# Shaping an antibody interface against a Streptomycetaceae kinase

The target is a serine/threonine protein kinase from Streptomycetaceae, possibly a single domain of it: MPTVARAFATAYAEHDAADGGDRSYADAGKRAARLAVGELATDLGQKRPGQEAPWAALRAHQTKQTVKVTSVEVPDGAPAPTPSTAFVRVVYVLTSKPKSGASERRSEQLALRLVHTKFGWRVAELPWA

The starting antibody Fv, with its heavy chain (HC) and light chain (LC) each numbered sequentially: VH: EVQLVQSGAEVKKPGESLKISCKGSGYTFTKYMIGWVRQMPGKGLEWMGIILPLMYMTRYSPSFQGQVTISADKSITTAYLQWSSLKASDTAMYYCAREKGKEGYDYWGQGTLVTVSS VL: DIVMTQTPLSSPVTLGQPASISCRSSQSPLLSSPNAYLSWLQQRPGQPPRLLIYDISNRASGVPDRFSGSGAGTDFTLKISRVEAEDVGVYYCMQIDQGRGTFGGGTKVEIK

A model of the two together, with the target as the first chain:
């Protein structure tokens, strides 16, 4: 289950706006959707109107965003994991590196609800979202 | 019916502490988030922060990080906003609101007026 | 950080005439989320805010069909097709990004 949480956070937050990289802001969501189920998987794969400006900003500087996951934990007071479900916090550092200029770093967190399927663990919900 | 009921108005002096409350009812408290919003007299709305009570996870506006504490008690379906040392500039109306993903902030408390003056 | 800019600041309108309110978001290259949502709120005088429109164009329960929302990219619009006396108040756009909120500065709608 920690492996899926790491992979999901990485796919969810990484964008490659360099030439030859992603084709749209939604490409990250489409990658993340492969690790999700249900309504979340459907929603992640869709382009949204609010994505056009962030994508244009990334494209203007050919910015590559990379993720380093620093923890995957069940927070104190959160529901205890069961064989079929878990609530986890993922903490990661988002590094934004433009083609020229300084990189910027930001610490972020995600709240995930994971479920165990016959294909392994999958993300069912983003409680923040 | 969904309701968010806030604690009553407060009159305080600078330097005093304060904890105001927002009690939710008519829904499953842990399935939703609670956000806090400030409105200074005659001014617009300012987002302060949010709590996910299910996991005790919080997120703050940069303007309010370190200035207030947001907390919750799942057992009594209540969220809190707390100051350790009030300033005159904290005089405002404070709202709590329930957050429901893409449906946004769909239910609002009645507000708690906080007046801080010497 | 995202800045939400609303225009106009004040919209005095004759009863029965339309009103149109604009909201523009700024975007930082460091801020990204595939699930950001835009909402419109109404605050009548002396009342708490009320959700009008969620996810750009969906009316909340109990909101009359004279209210409509639209937008794409960074530009969003709230329209009131025929303003009624009960529509007096301040209207806010709000972007929600993983629970994180950002309000526009507000637009006061009032009757001439």
């Amino acid at each position: 289950m920690p492996t899926v949480a790491r992979a999901f956070a990485t796919a969810y937050a990484e964008h490659d706006a360099a030439d030859g990289g992603d084709r749209s802001y939604a490409d990250a969501g489409k990658r993340a959707a492969r690790l999700a189920v249900g309504e979340l998987a459907t929603d992640l794969g869709q382009k949204r109107p609010g994505q056009e400006a962030p994508w244009a900003a990334l494209r203007a500087h050919q910015t590559k965003q990379t993720v380093k996951v620093t923890s995957v934990e069940v927070p104190d007071g959160a529901p205890a994991p069961t064989p079929s479900t878990a609530f986890v916090r993922v903490v990661y550092v988002l590094t934004s590196k433009p083609k020229s200029g300084a990189s910027e770093r930001r610490s972020e967190q995600l709240a995930l609800r994971l479920v165990h399927t016959k294909f392994g663990w999958r993300v069912a919900e983003l409680p923040w979202a | 019916e969904v309701q968010l009921v806030q604690s009553g108005a407060e009159v305080k002096k600078p330097g005093e502490s304060l904890k105001i409350s927002c009690k939710g009812s008519g829904y499953t408290f842990t399935k939703y988030m609670i956000g806090w919003v400030r409105q200074m007299p005659g001014k617009g709305l300012e987002w302060m922060g949010i709590i996910l009570p299910l996991m005790y996870m919080t997120r703050y506006s940069p303007s309010f990080q370190g200035q207030v504490t947001i907390s919750a008690d799942k057992s009594i379906t209540t969220a809190y906003l707390q100051w350790s040392s009030l300033k005159a500039s904290d005089t405002a109306m404070y709202y709590c609101a329930r957050e429901k993903g893409k449906e946004g902030y769909d239910y609002w408390g009645q507000g708690t007026l906080v007046t801080v003056s010497s | 950080d995202i800045v939400m800019t609303q225009t106009p600041l004040s919209s005095p309108v004759t009863l029965g005439q339309p009103a149109s309110i604009s909201c523009r978001s700024s975007q930082s290259p460091l801020l990204s989320s595939p699930n950001a949502y835009l909402s419109w709120l109404q605050q009548r005088p002396g009342q708490p805010p009320r959700l009008l429109i969620y996810d750009i164009s969906n009316r909340a329960s109990g909101v009359p069909d004279r209210f409509s929302g639209s937008g794409a990219g960074t530009d969003f619009t709230l329209k009131i097709s025929r303003v009624e006396a009960e529509d007096v108040g301040v209207y806010y756009c709000m972007q929600i990004d993983q629970g994180r909120g950002t309000f526009g500065g507000g637009t006061k709608v009032e009757i001439k």

All structures and binding effects here come from computation, and none has been measured.

## The antibody loops

Problem: What happens with HC L52F/LC Y37L, which adds a ring to CDR-H2 and removes one from CDR-L1?

Solution: The variant is predicted to bind worse, though with some doubt, and the start remains the running best. HC F52 lies against target P127 as leucine did, while LC L37 loses the tyrosine's contact with target R48. The pose shifts, and the salt bridge from HC R59 to target E108 breaks. Either swap could be responsible.

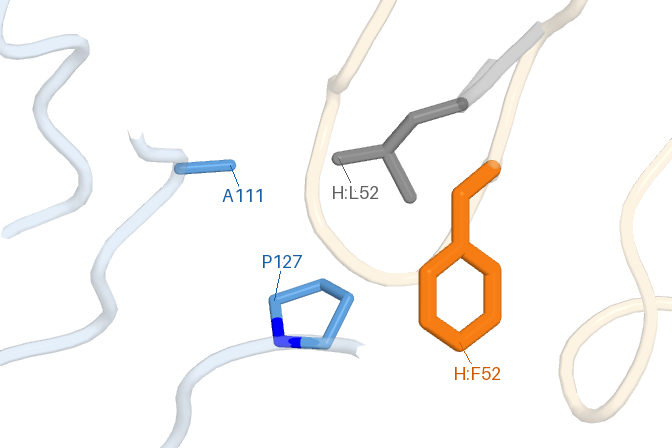
HC L52F, with the old side chain in gray, the new one in orange, and target A111 and P127 in blue. Here and below, any dashes link polar atoms that lie close in one sampled model; the text counts only contacts that most of the models share.

Problem: How does the design respond to HC G101P/LC P34S, a proline gained in CDR-H3 and one lost in CDR-L1?

Solution: The pair is predicted to be very harmful and is dropped. Previously, HC G101 grazed target A129 and LC P34 rested on target Y25. Both swaps alter backbone freedom and might reshape their loops, but the variant cannot be placed reliably, so its contacts are unknown.

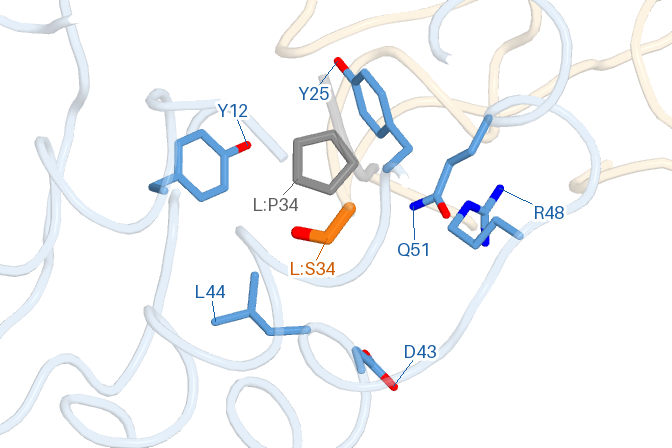
LC P34S laid onto the earlier pose, near target Y25, D43 and R48.

Problem: What about LC L30T/I56P, in CDR-L1 and CDR-L2?

Solution: This design is predicted to bind worse, and neither swap is kept. LC T30 hydrogen-bonds to target E104, where leucine only packed, and LC position 56 has no lasting contact before or after. The HC R59 salt bridge disappears again. A hydroxyl suits a glutamate, but their bond may gain little because both must shed water.

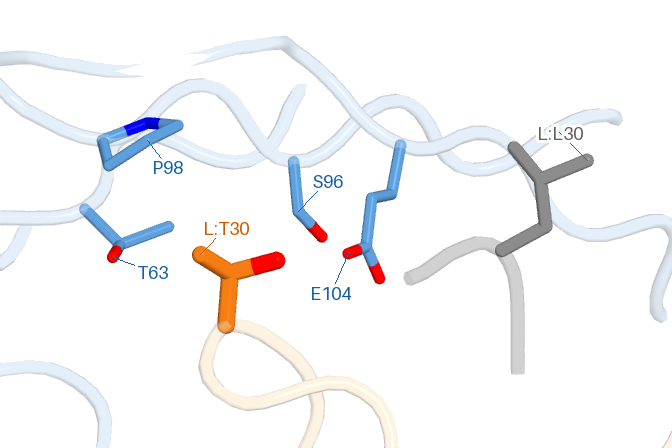
LC L30T near target S96 and E104, with the old binder laid onto the new pose.

Problem: Does it matter if LC S32A/D55N removes a hydroxyl and a charge from those same loops?

Solution: The step is predicted to be harmless but no real gain, so the running best stands. LC A32 settles onto target Y25, which serine only brushed, while LC position 55 makes no stable contact in either form. In the shifted pose, LC N35 reaches target A129. The HC R59 salt bridge is lost here too, so its loss may not explain the earlier setbacks.

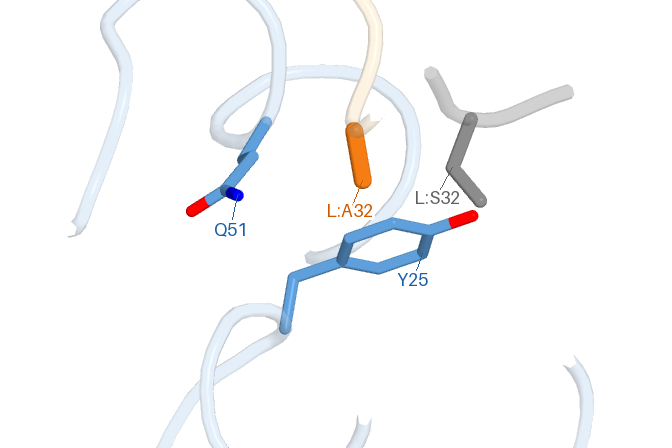
LC S32A near target Y25 and Q51, with the old binder laid onto the new pose.

## CDR-H1, CDR-H3 and CDR-L1

Problem: What follows from HC M33F/LC L30K, a ring in CDR-H1 and a positive charge in CDR-L1?

Solution: The variant is predicted to bind far worse and is set aside. HC M33 had packed against target W128, and LC L30 against target E104. Lysine looks a natural partner for that glutamate, but no trustworthy pose emerges to show whether they pair or which swap does the damage.

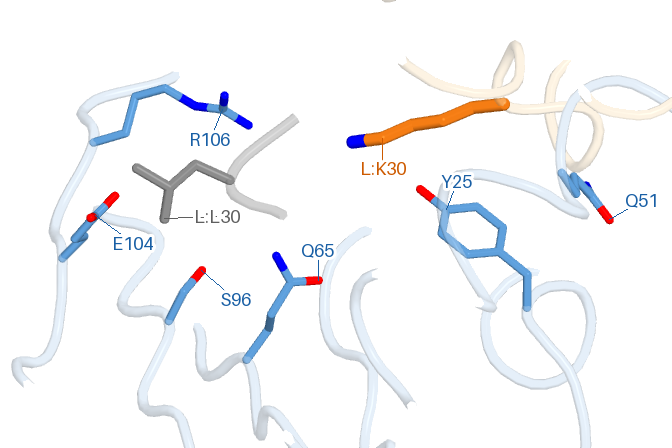
LC L30K laid onto the earlier pose, near target S96, E104 and R106.

Problem: How does HC M33V/G101P fare, combining a shorter side chain with the CDR-H3 proline?

Solution: It is predicted to bind better and becomes the running best. HC V33 gives up target W128 and only skims P127, and HC P101 has no persistent contact, so local packing does not explain the gain. Elsewhere, HC K102 forms a salt bridge with target D43, and LC N35 meets target A129. Perhaps proline orients the neighbouring lysine. Since HC G101P is tolerated here, suspicion for the second step falls on LC P34S or that particular combination.

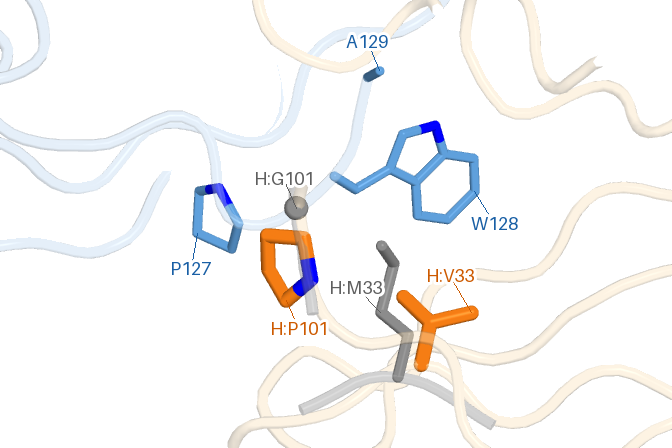
HC M33V/G101P with target P127, W128 and A129.

Problem: Suppose HC V33M/LC S32P restores the methionine and puts another proline in CDR-L1. What then?

Solution: Together the swaps are predicted to be helpful, and both carry forward. HC M33 regains target W128. Where serine had grazed target Y25, LC P32 packs against target P54 and L58 and makes a backbone hydrogen bond to R106. The pose moves, bringing LC S28 and L30 new contacts while HC I50, L54 and M55 lose some. Restored packing and a stiffer loop are both plausible contributors.

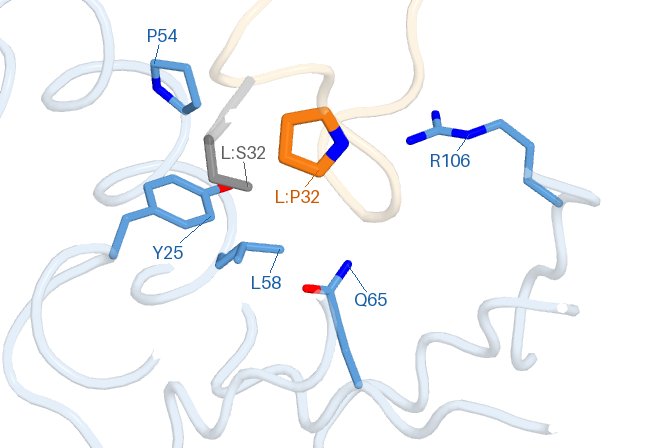
LC S32P near target P54, L58 and R106, with the old binder laid onto the new pose.

Problem: What do two phenylalanines in CDR-L1, LC L31F/N35F, do?

Solution: The result is predicted to bind better and takes over as the running best. LC N35 had hydrogen-bonded to target Y12 and Q51, whereas F35 nestles among target Y12, L40, L44, L126 and A129, a hydrophobic patch well suited to a ring. LC L31 had lain against target L94, S96 and E104 through R106, but in the new pose F31 merely brushes target P49 and G50. The contacts point to LC F35 as the source of the gain, though this step does not separate the swaps.

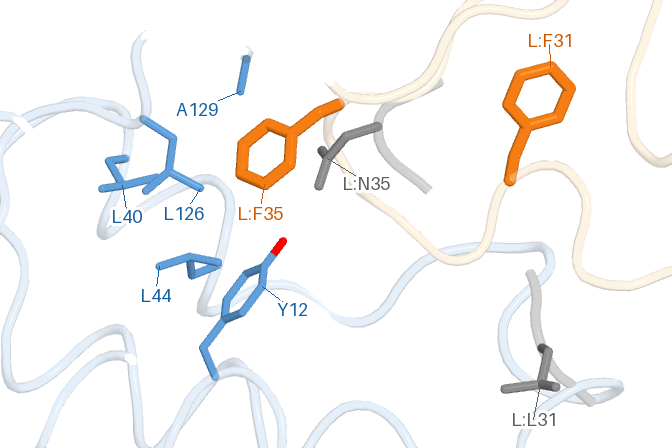
LC L31F/N35F with target Y12, L40, L44, L126 and A129, the old binder laid onto the new pose.

## Along CDR-H2

Problem: How does this design take HC M33F/L52I?

Solution: It is predicted to bind far worse, so both swaps are discarded. HC F33 keeps target W128 and adds P127, and HC I52 touches both, as leucine did. HC M55 trades target A78 for P127. These contacts hardly explain so large a drop. HC M33F has now appeared in two very poor pairs, which suggests, without proving, that a rigid ring fits badly there.

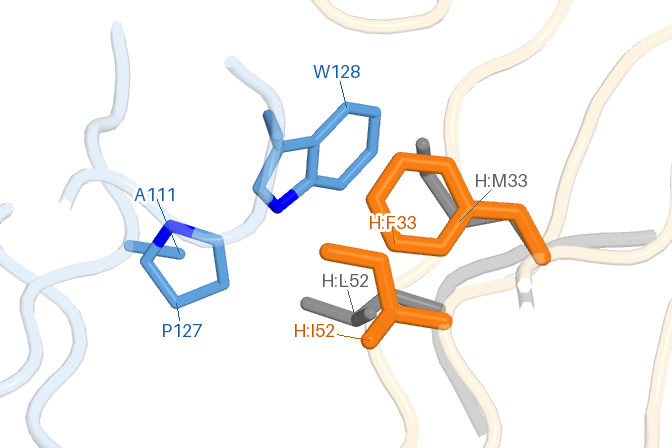
HC M33F/L52I with target A111, P127 and W128.

Problem: What of HC L52N/LC F31L, a polar amide in CDR-H2 and leucine back in CDR-L1?

Solution: This step is predicted to be harmful and is not kept. HC L52 packed against target P127 and W128, but asparagine scarcely reaches P127 and is probably too polar for those rings. LC L31 only grazes target P54, without recovering its former contacts. A salt bridge gained between HC K102 and target D43 does not make up the difference.

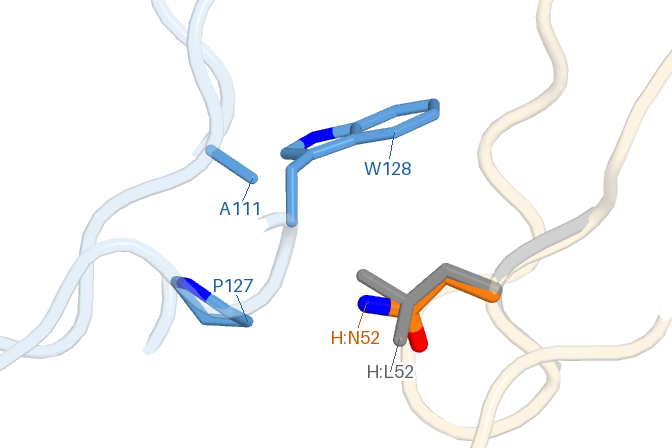
HC L52N with target A111, P127 and W128.

Problem: Where does HC M55F/LC P29V lead, replacing a CDR-H2 methionine and a CDR-L1 proline?

Solution: To a design predicted to bind far worse, leaving the running best unchanged. HC M55 spanned target P75, A78, F87, V88 and A111. The ring loses A78 and V88 while picking up target P127, perhaps because it cannot bend to the surface as methionine can. LC V29 loses proline's light touch on target P54, and nearby LC P32 stops packing against target Q51 and P54, so a loosened CDR-L1 may share the blame.

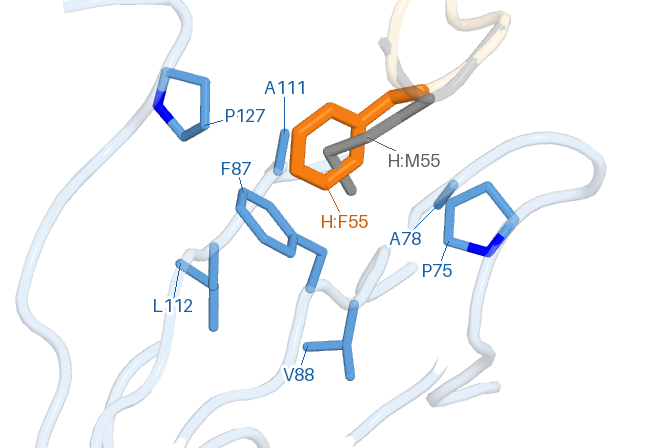
HC M55F among target P75, A78, F87, V88, A111 and P127.

Problem: What if HC L54F/LC G99K enlarges residues in both CDR-H2 and CDR-L3?

Solution: The pair is predicted to be very harmful and is left behind. HC F54 meets target P79 and F87 as leucine did, and LC K99 lies against target W128 and A129, where glycine made only glancing contact with W128. As the pose shifts, HC P101 loses the contact it had acquired with target A129. HC R59 exchanges its hydrogen bond to the target Q109 backbone for the E108 salt bridge. The added bulk may be displacing better interactions.

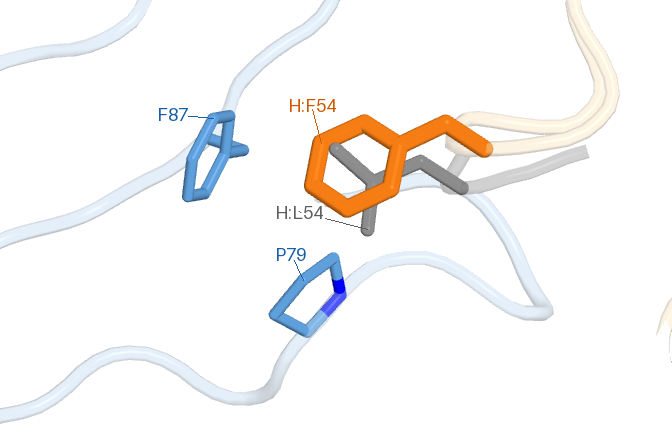
HC L54F with target P79 and F87.

Problem: And HC L54V/LC S28L, which shortens that same leucine and adds one to CDR-L1?

Solution: The variant is predicted to bind worse, so the running best holds. HC V54 still contacts target P79 and F87, and LC position 28 goes from skimming target G50 to skimming A57. Neither site offers a clear explanation. The cost may be indirect, since HC K102 approaches the like-charged target R48, and HC M55 and LC P32 lose some packing.

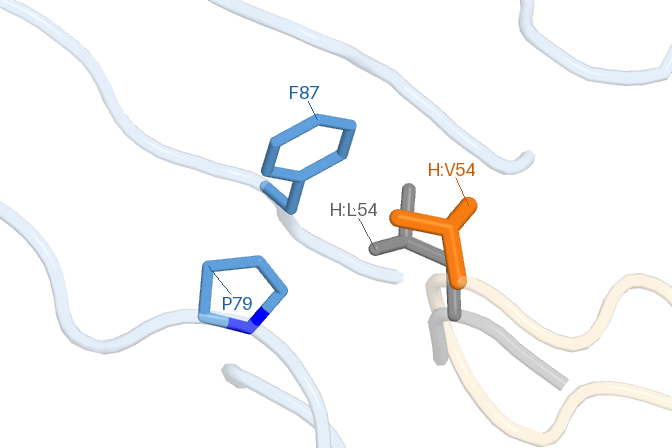
HC L54V with target P79 and F87.

Problem: How do larger hydrophobic residues in CDR-H2 and CDR-L3, HC T58F/LC G99L, work out?

Solution: They are predicted to be very harmful, and neither is retained. HC T58 made a backbone hydrogen bond to target Q109, which F58 lacks as it brushes target W128. LC L99 presses on that tryptophan more closely than glycine did. As with LC G99K, HC R59 loses its bond to target Q109 and HC P101 leaves target A129, hinting that a large side chain at LC position 99 disturbs its neighbours.

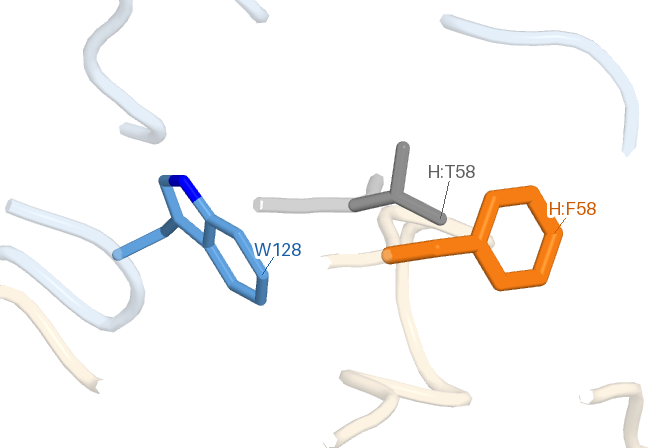
HC T58F with target W128.

## The whole interface

The best design overall carries HC G101P and LC L31F/S32P/N35F, and it is predicted to bind far better than the start, with a confidently modelled interface: VH: EVQLVQSGAEVKKPGESLKISCKGSGYTFTKYMIGWVRQMPGKGLEWMGIILPLMYMTRYSPSFQGQVTISADKSITTAYLQWSSLKASDTAMYYCAREKPKEGYDYWGQGTLVTVSS VL: DIVMTQTPLSSPVTLGQPASISCRSSQSPLFPSPFAYLSWLQQRPGQPPRLLIYDISNRASGVPDRFSGSGAGTDFTLKISRVEAEDVGVYYCMQIDQGRGTFGGGTKVEIK

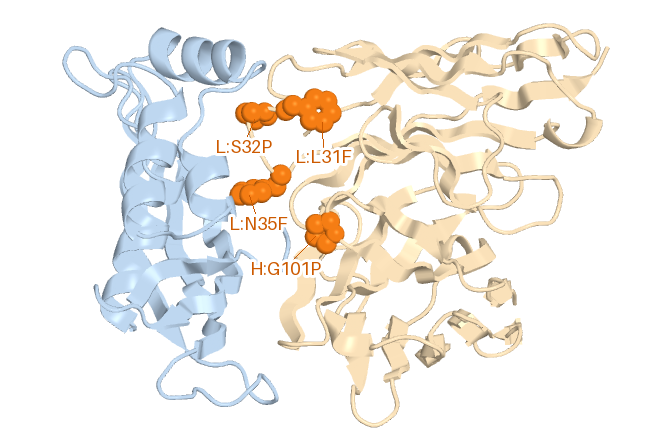
The final complex, with the target in pale blue, the binder in pale orange, and side chains that differ from the start as orange spheres.

The predictions favor a largely hydrophobic heavy-chain surface: methionine at HC 33 against target W128, leucines at HC 52 and 54 against target P127 and F87 respectively, and flexible methionines at HC 55 and 57 across the target's strands. Hydrogen bonds from HC T58 and R59 to target Q109, and from HC K74 to target G77, complement this packing, while HC P101 rests on target A129.

On the light chain, they favor phenylalanine at LC 35 in the patch around target L40, L44 and L126, with prolines at LC 32 and 34 against target P54 and R48 respectively. LC Q98 adds a hydrogen bond to target Y12.

They disfavor designs with phenylalanine at HC 33, 54, 55 or 58, a polar residue at HC 52, bulk in place of LC G99, or loss of the prolines at LC 29 and 34. Because the swaps came in pairs, each of these is an inference. Overall, the predictions favor side chains that fit the target's hydrophobic patches without displacing their neighbours, and an extra salt bridge is no guarantee of a better design.